The target is a carrier domain-containing protein from Cyanobacteriota.

Target sequence: MWQPLKNFVNSLTTYMALSPDMVARQRVNQWLRSRPCLTCDEWYRYHWTPPAVRRPLPKPLIDFTYQQLTDYSGLEIGRVKPSDHLVDDLSFPAVCWFDWSLTLCEDFYETFGLDISEHFDETQLFTCADLVNFLEQQLESRKDEEIREIGG

Starting binder sequence: MSKRIEKKAVLISKVLIALSKDPEDAKQNEEVIEIVENSESDKEKYEAIRRLIALYDKIMVDVKDEEIRKRLGKVIDKLESQ

Co-folded model of the target and the binder:
């Protein structure tokens, strides 16, 4: 009895720490709802297509990010701004499964064919923009390596 | 040892602490984290990971949550392939 009860208590605590906390998801989504929910295309154009100097981020990267962060977090990602903090604003440790960062690396590999696990460190990525820009840098570094090997 | 391997080991160890019934198992997982994060010896880190895999096998016998089992199993498989 006490061991199953202890496991039950651990499971409840673990779900708050390891599994998505549905109360936290509801609270963060409520906070987000002061903003419009952009479609993926709108999210790309309004937040990730700079008006002037920088080259635009690849659309497939933004499609990936929109879909995958929605799946991991249960948040309405179309309401998320690039400047939102993954921990402090979006509560990713509470709203995501414990392994979301590992799952991101696997999904990124399946989508883009690049293993980023060696360099991915979510503790160094503070905002949604930090995450998106890190992923873009990985893709650009691979392109630079492929060009050097071919041009040799 | 790659940072990717270290992060997986630390992640699993933290999950196993939360799932441990036996306080000694939780203590051993805390020691794994300490070694993996702080040791300068790859040999010590790999030995700690072997201990982690044994602790995983012991603790997971009683864990019934299918999604947690699935997610941890993928991470353990990656560590064992090293």
């Amino acid at each position: 009895m006490w061991q199953p009860l202890k496991n039950f208590v651990n499971s409840l605590t673990t779900y708050m720490a390891l599994s998505p906390d549905m109360v936290a998801r509801q609270r963060v989504n409520q906070w987000l709802r002061s903003r419009p929910c952009l479609t993926c295309d709108e999210w790309y154009r309004y937040h990730w297509t700079p008006p002037a100097v920088r080259r635009p981020l690849p659309k497939p990267l933004i499609d990936f990010t929109y879909q995958q962060l929605t799946d991991y977090s249960g948040l309405e990602i179309g309401r998320v701004k690039p400047s939102d903090h993954l921990v402090d604003d979006l509560s990713f440790p509470a709203v995501c499964w414990f392994d979301w960062s590992l799952t991101l690396c696997e999904d990124f590999y399946e989508t883009f064919g690049l293993d980023i696990s060696e360099h991915f460190d979510e503790t160094q990525l503070f905002t949604c923009a930090d995450l998106v820009n890190f992923l873009e840098q990985q893709l650009e570094s691979r392109k630079d390596e492929e060009i050097r090997e071919i041009g040799g | 040892m790659s940072k990717r391997i270290e992060k997986k080991a630390v992640l699993i160890s933290k999950v196993l602490i939360a799932l441990s019934k036996d306080p000694e198992d939780a203590k051993q997982n805390e020691e794994v984290i300490e070694i993996v994060e702080n040791s300068e010896s790859d040999k010590e880190k790999y030995e700690a990971i072997r201990r982690l895999i044994a602790l995983y096998d012991k603790i997971m016998v009683d864990v019934k949550d299918e999604e947690i089992r699935k997610r941890l199993g993928k991470v353990i498989d990656k560590l064992e392939s090293q």

All structures, gains, losses and neutral effects described here were computed rather than measured.

## Variant 1: R71D and L72V

R71D with L72V was a probable impairment of binding, and a large one. In the starting binder, Arg71 lay against target Trp97, Phe98 and Asp99 and formed a salt bridge with that aspartate, while its helix 4 neighbour Leu72 touched Phe98. The variant could not be placed reliably. Facing an acid with another acid and shortening a hydrophobic contact could both have hurt. The starting design remained the incumbent.

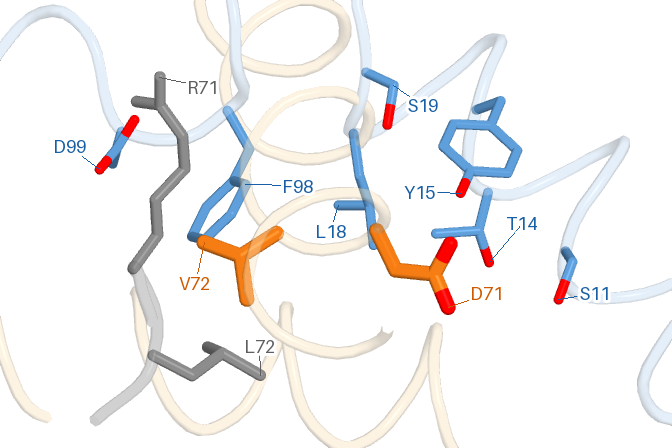
R71D and L72V laid onto the earlier pose, with old side chains gray, new ones orange and target residues, including Phe98 and Asp99, blue. Each close-up shows one of several predicted models, with close polar atoms joined by dashes; the text counts only contacts that most of the models share.

## Variant 2: S2K and K3E

With S2K and K3E present, the binder's grip was predicted to hold about steady. Binder Ser2 had hydrogen-bonded to target Glu118, whereas Lys2 found no lasting partner. Position 3 only grazed Glu118 with either charge. The hydrogen bond was apparently worth little, and neither substitution was kept.

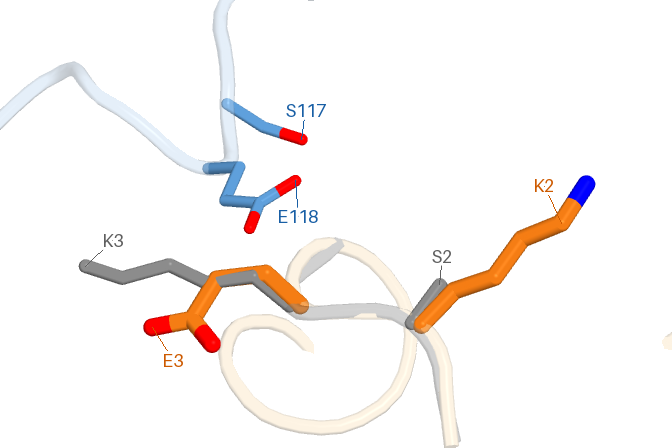
S2K and K3E near target Ser117 and Glu118, with the old binder laid onto the new pose.

## Variant 3: S20F and R71V

With S20F and R71V, predicted affinity fell sharply. Binder Ser20 sat in a loop without a regular target partner, and the variant had no dependable docking. I suspect the loss of Arg71, since valine has neither its reach nor its charge to offer target Asp99, but the new phenylalanine may also have interfered.

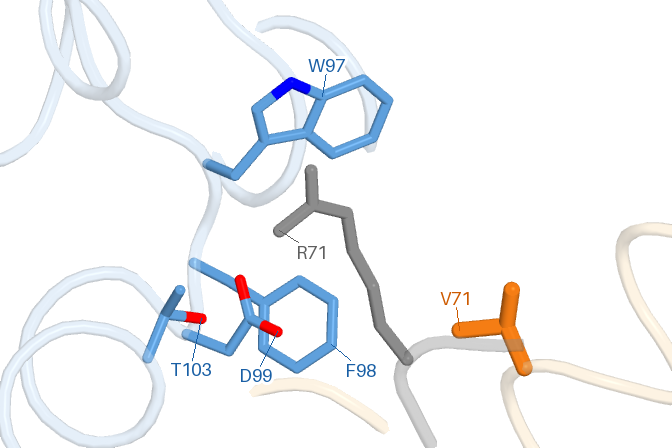
R71V superposed on the earlier pose, beside target Trp97, Phe98 and Asp99.

## Variant 4: K21S and V61A

K21S with V61A was a heavy loss for modelled binding. Neither the binder's loop residue Lys21 nor Val61 in helix 3 had consistently touched the target, so the contacts do not explain why no convincing complex emerged. An effect on the binder's own fold is one possibility.

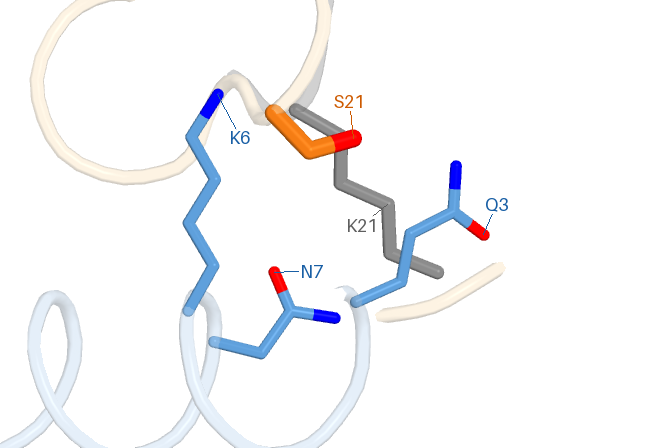
K21S superposed on the earlier pose, with target Gln3, Lys6 and Asn7.

## Variant 5: K7D and K21M

In the K7D and K21M variant, the computed interaction was weakened. Lys7, in binder helix 1, had hydrogen-bonded to the backbone of target Phe120. Aspartate, shorter and unable to donate that bond, made no stable contact. The binder shifted, its Met21 brushing target Asn7 and its Ala18 meeting target Thr14, but these additions evidently did not compensate.

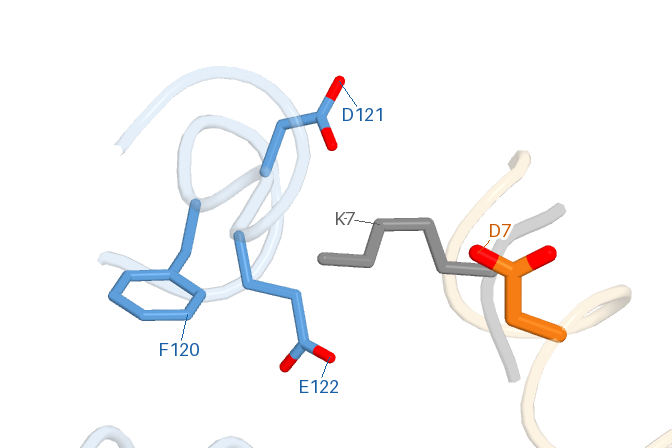
K7D with target Phe120, Asp121 and Glu122.

## Variant 6: A18I and D65H

A18I with D65H was a probable improvement, by a wide margin. Neither original residue had engaged the target steadily. Now Ile18 in helix 1 rested on target Leu18, and His65 in the loop before helix 4 on target Tyr15. Binder Leu19 and Val63 also closed on that tyrosine, and Lys64 made a backbone hydrogen bond to it.

A larger aliphatic group and a ring in place of a carboxylate plausibly suited this hydrophobic patch. Both substitutions were carried forward in the new incumbent.

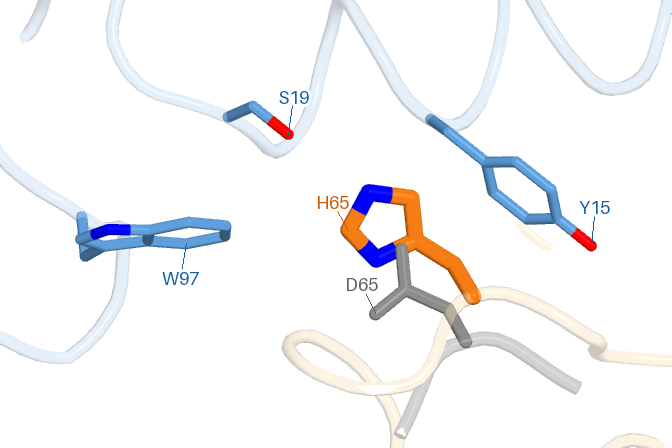
D65H with target Tyr15, Ser19 and Trp97.

## Variant 7: L11Q and L19A

Given L11Q and L19A, the binder's hold was expected to loosen greatly. Both helix 1 leucines had covered largely nonpolar surface, Leu11 on target Phe98, Asp99 and Leu102, and Leu19 on target Tyr15 and Leu18. No trustworthy pose remained. Making one polar and truncating the other probably undermined both patches at once.

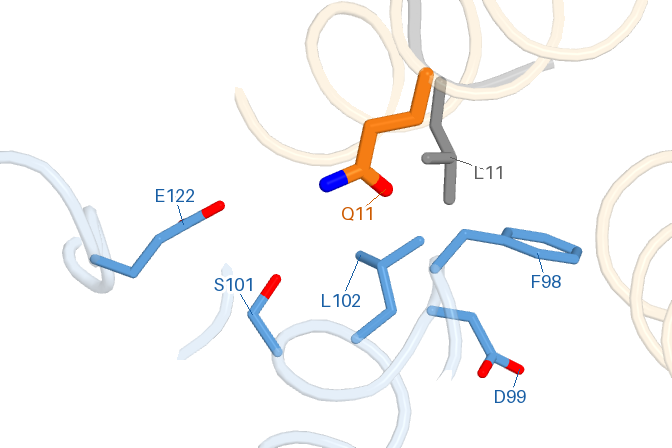
L11Q overlaid on the earlier pose, near target Phe98, Asp99 and Leu102.

## Variant 8: L11M and K21I

With L11M and K21I, affinity probably decreased. Binder Met11 kept target Phe98 but let go of Asp99 and Leu102, and Ile21 lacked the lysine's glancing contact with target Ser11, although binder Leu19 picked up target Thr14. Branched leucine may have filled the site better than flexible methionine. However, every replacement of Lys21 so far had also accompanied a decline.

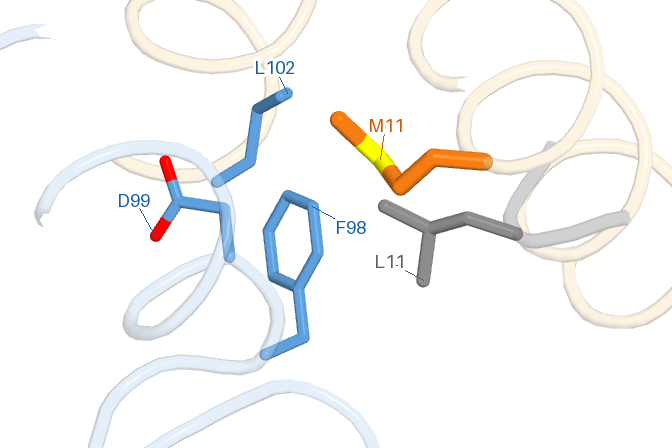
L11M with target Phe98, Asp99 and Leu102.

## Variant 9: P23E and I68V

P23E with I68V was a loss for predicted binding. Ile68 in binder helix 4 had spanned target Tyr15 and Leu18, whereas valine, one carbon smaller, reached only Leu18. Thinner cover for the tyrosine is the simplest reading. Position 23 stayed out of the interface, though replacing its proline could have altered helix 2.

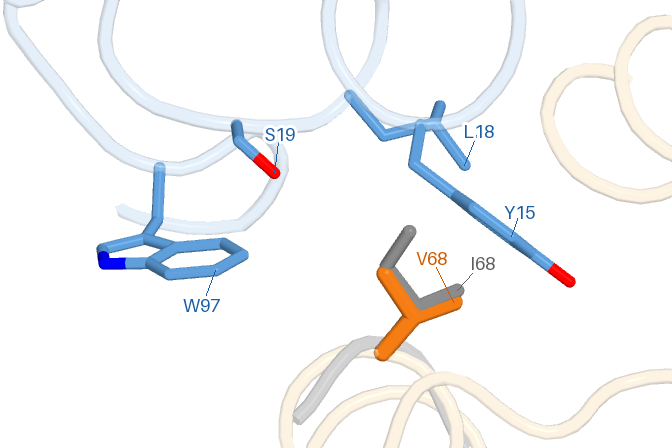
I68V with target Tyr15, Leu18, Ser19 and Trp97.

## Variant 10: S2A and I18A

In the S2A and I18A variant, the modelled interaction was weaker. Binder position 2 skimmed target Glu118 before and after. Returning position 18 to alanine gave up the packing on target Leu18 for a faint touch on Thr14, which binder Leu19 now also met. This suggests that Ile18 had contributed to the earlier gain, although it was not changed alone.

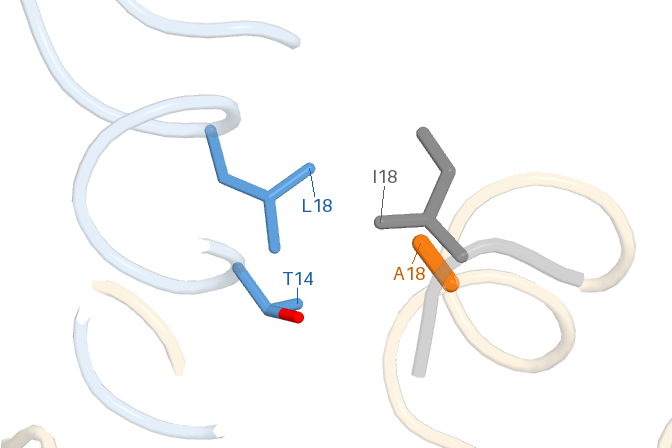
I18A with target Thr14 and Leu18.

## Variant 11: K3L and E67L

K3L with E67L amounted to a severe predicted impairment. In the incumbent, Lys3 made a backbone hydrogen bond to target Glu118, and Glu67 in helix 4 leaned on target Trp97. The variant's placement was too uncertain to interpret. Leucine could in principle preserve both contacts, so they explain little, and the lost charges may have mattered in other ways.

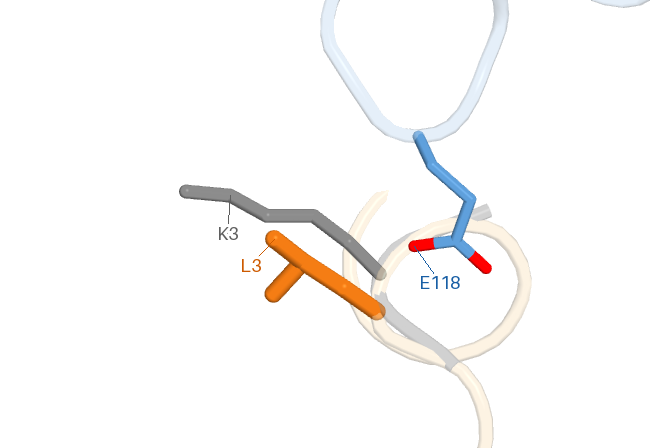
K3L overlaid on the earlier pose, beside target Glu118.

## Variant 12: K64Y and G73S

With K64Y and G73S in place, the binder's hold was predicted to slacken considerably. Binder Tyr64 lay against target Ser11, and the loop's backbone hydrogen bond to target Tyr15 was gone. Binder Leu19 and Val63 also left Tyr15, and Leu11 left target Asp99. The new ring may have drawn the loop out of position, though Ser73, like the glycine before it without a steady target partner, could have disturbed helix 4.

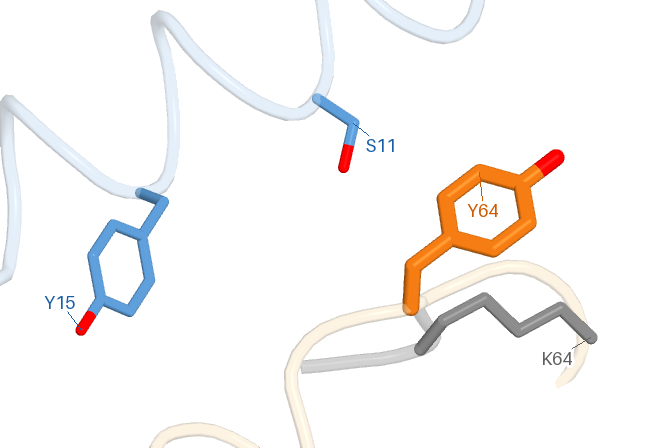
K64Y with target Ser11 and Tyr15.

## Variant 13: K8G and V75I

With K8G and V75I, computed affinity increased. Ile75 in binder helix 4 sat on target Leu102 as valine had, presumably with a fuller hydrophobic fit. Binder Lys8 had touched Leu102 in the starting design but no longer did so reliably in the incumbent, and Gly8 only just reached it. Binder Leu19 also gained target Thr14.

Added bulk at 75, extra room at 8, or both could account for the result. This variant became the incumbent.

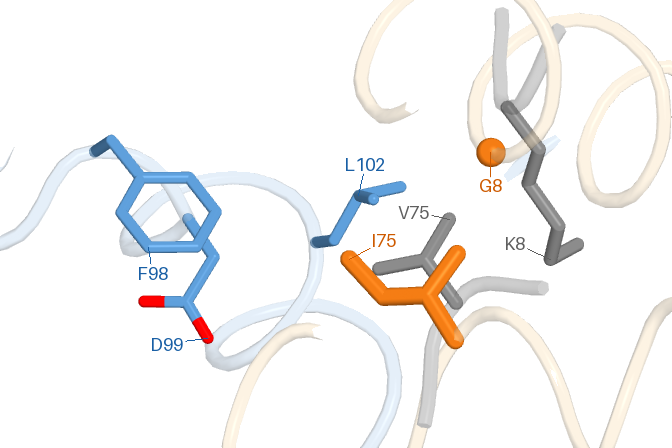
V75I and K8G with target Phe98, Asp99 and Leu102.

## Variant 14: R71Y and I75M

R71Y with I75M was a major loss for predicted binding. The binder adopted a different pose, with Tyr71 and Met75 both against target Pro4. These positions had previously held target Trp97, Phe98, Asp99 and Leu102. Tyrosine cannot form the salt bridge to Asp99, so I read the new contacts as a sign that helix 4 had lost its anchorage.

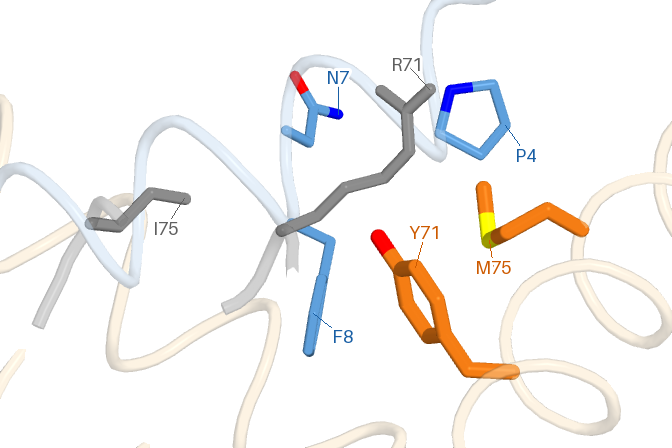
R71Y and I75M near target Pro4, Asn7 and Phe8, with the old binder laid onto the new pose.

## Variant 15: V15I and R71K

In the V15I and R71K variant, the computed interaction was greatly weakened. Binder Lys71 retained the arginine's partners, including the salt bridge to target Asp99. In helix 1, Ile15 kept target Phe98 but lost the valine's contact with target Leu18. The pose shifted, parting binder Lys7 from the backbone of target Ser117 and binder Leu19 from target Thr14. Conserving charge and hydrophobicity was seemingly not enough, and shape mattered at one or both positions.

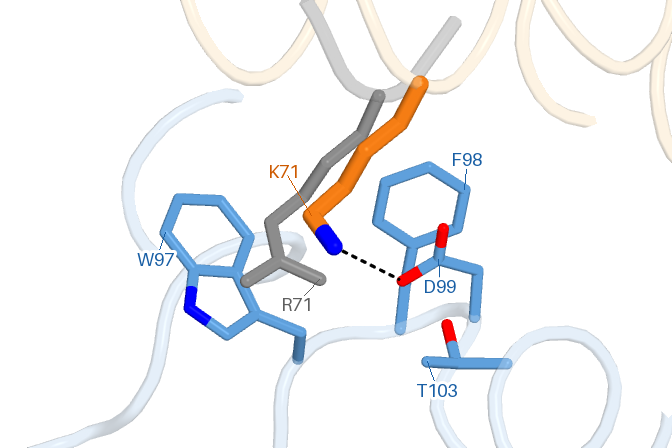
R71K with target Trp97, Phe98, Asp99 and Thr103.

## Variant 16: I68A and R71Y

I68A with R71Y was a probable impairment, and a steep one. No credible binding mode was found. Alanine at binder position 68 could hardly span target Tyr15 and Leu18, and tyrosine at 71 removed the charge facing target Asp99. Both readings agree with the earlier variants at these positions, but their shares cannot be separated.

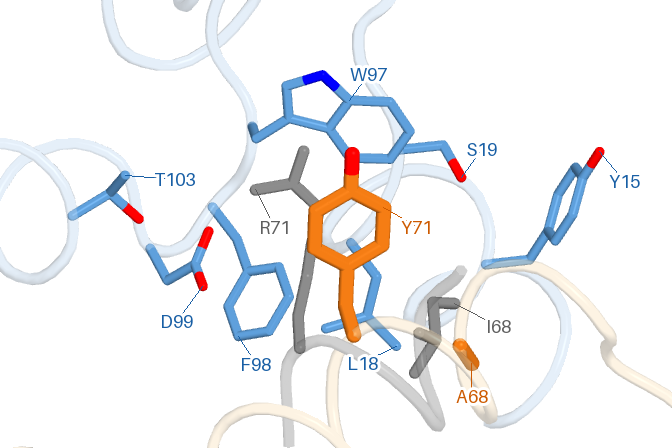
I68A and R71Y set onto the earlier pose, with target Tyr15, Leu18, Trp97, Phe98 and Asp99.

## Variant 17: V15M and D22Y

Given V15M and D22Y, the binder's grip was expected to loosen. Binder Met15 touched target Leu18 and Phe98 just as valine had, and loop position 22 had no persistent partner either way. The contacts therefore give no clear cause, although this and V15I both fit a site sized for valine.

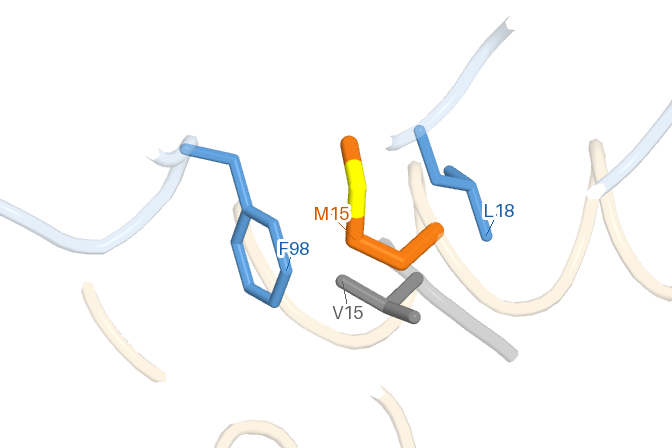
V15M with target Leu18 and Phe98.

## Variant 18: D22E and E30V

With D22E and E30V, affinity probably stayed put. Neither binder position, 22 in a loop or 30 in helix 2, engaged the target steadily before or after, which fits a neutral result. The incumbent was retained.

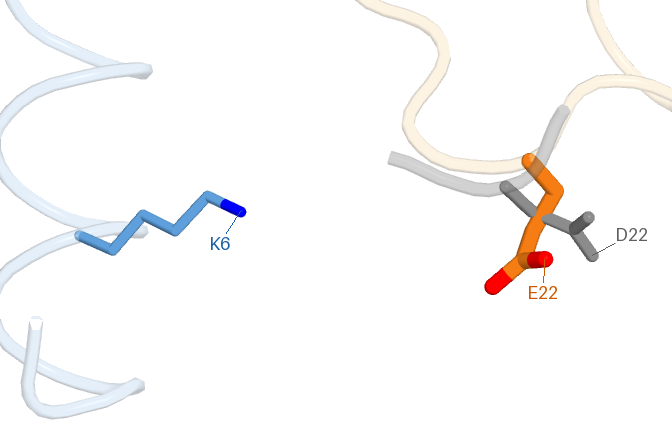
D22E with target Lys6.

## The final design and what the target wants

The best design was variant 13, which carried K8G, A18I, D65H and V75I and was predicted to bind far better than the start.

Final binder sequence: MSKRIEKGAVLISKVLIILSKDPEDAKQNEEVIEIVENSESDKEKYEAIRRLIALYDKIMVDVKHEEIRKRLGKIIDKLESQ

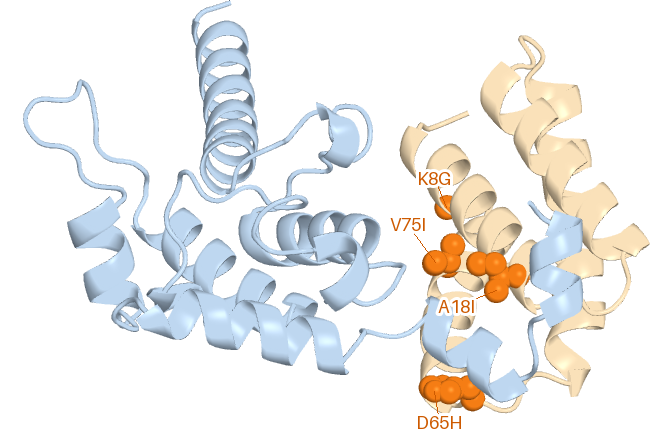
The whole final complex, with the target pale blue, the binder pale orange and side chains that differ from the start as orange spheres.

The predictions favor closely fitted aliphatic side chains over the target's hydrophobic surface. From binder helix 1, that means Leu11 on target Phe98 and Leu102, Val15 on Leu18 and Phe98, and Leu19 on Thr14, Tyr15 and Leu18. From helix 4, it means Ile68 on target Tyr15 and Leu18, Leu72 on Phe98, and Ile75, introduced with Gly8, on Leu102. Binder Ile18 also appears favored, although it was not a steady contact in the final complex. In the loop, Val63, the Lys64 backbone and the His65 ring are best kept around target Tyr15.

Among polar residues, the models favor binder Arg71 lying along target Trp97 and Phe98 and pairing with Asp99. They also place binder Lys7 on the backbone of target Ser117 and Phe120, and binder Lys74 and Lys78 in salt bridges with target Glu106.

They argue against replacing binder Arg71, even with lysine, shrinking positions 18, 19 or 68, enlarging 15, or putting glutamine or methionine at 11, an acid at 7 or tyrosine at 64. Changes to binder Lys21, or to Lys3 and Glu67 together, also warrant caution. Because the substitutions all came in pairs, each single-residue preference remains an inference.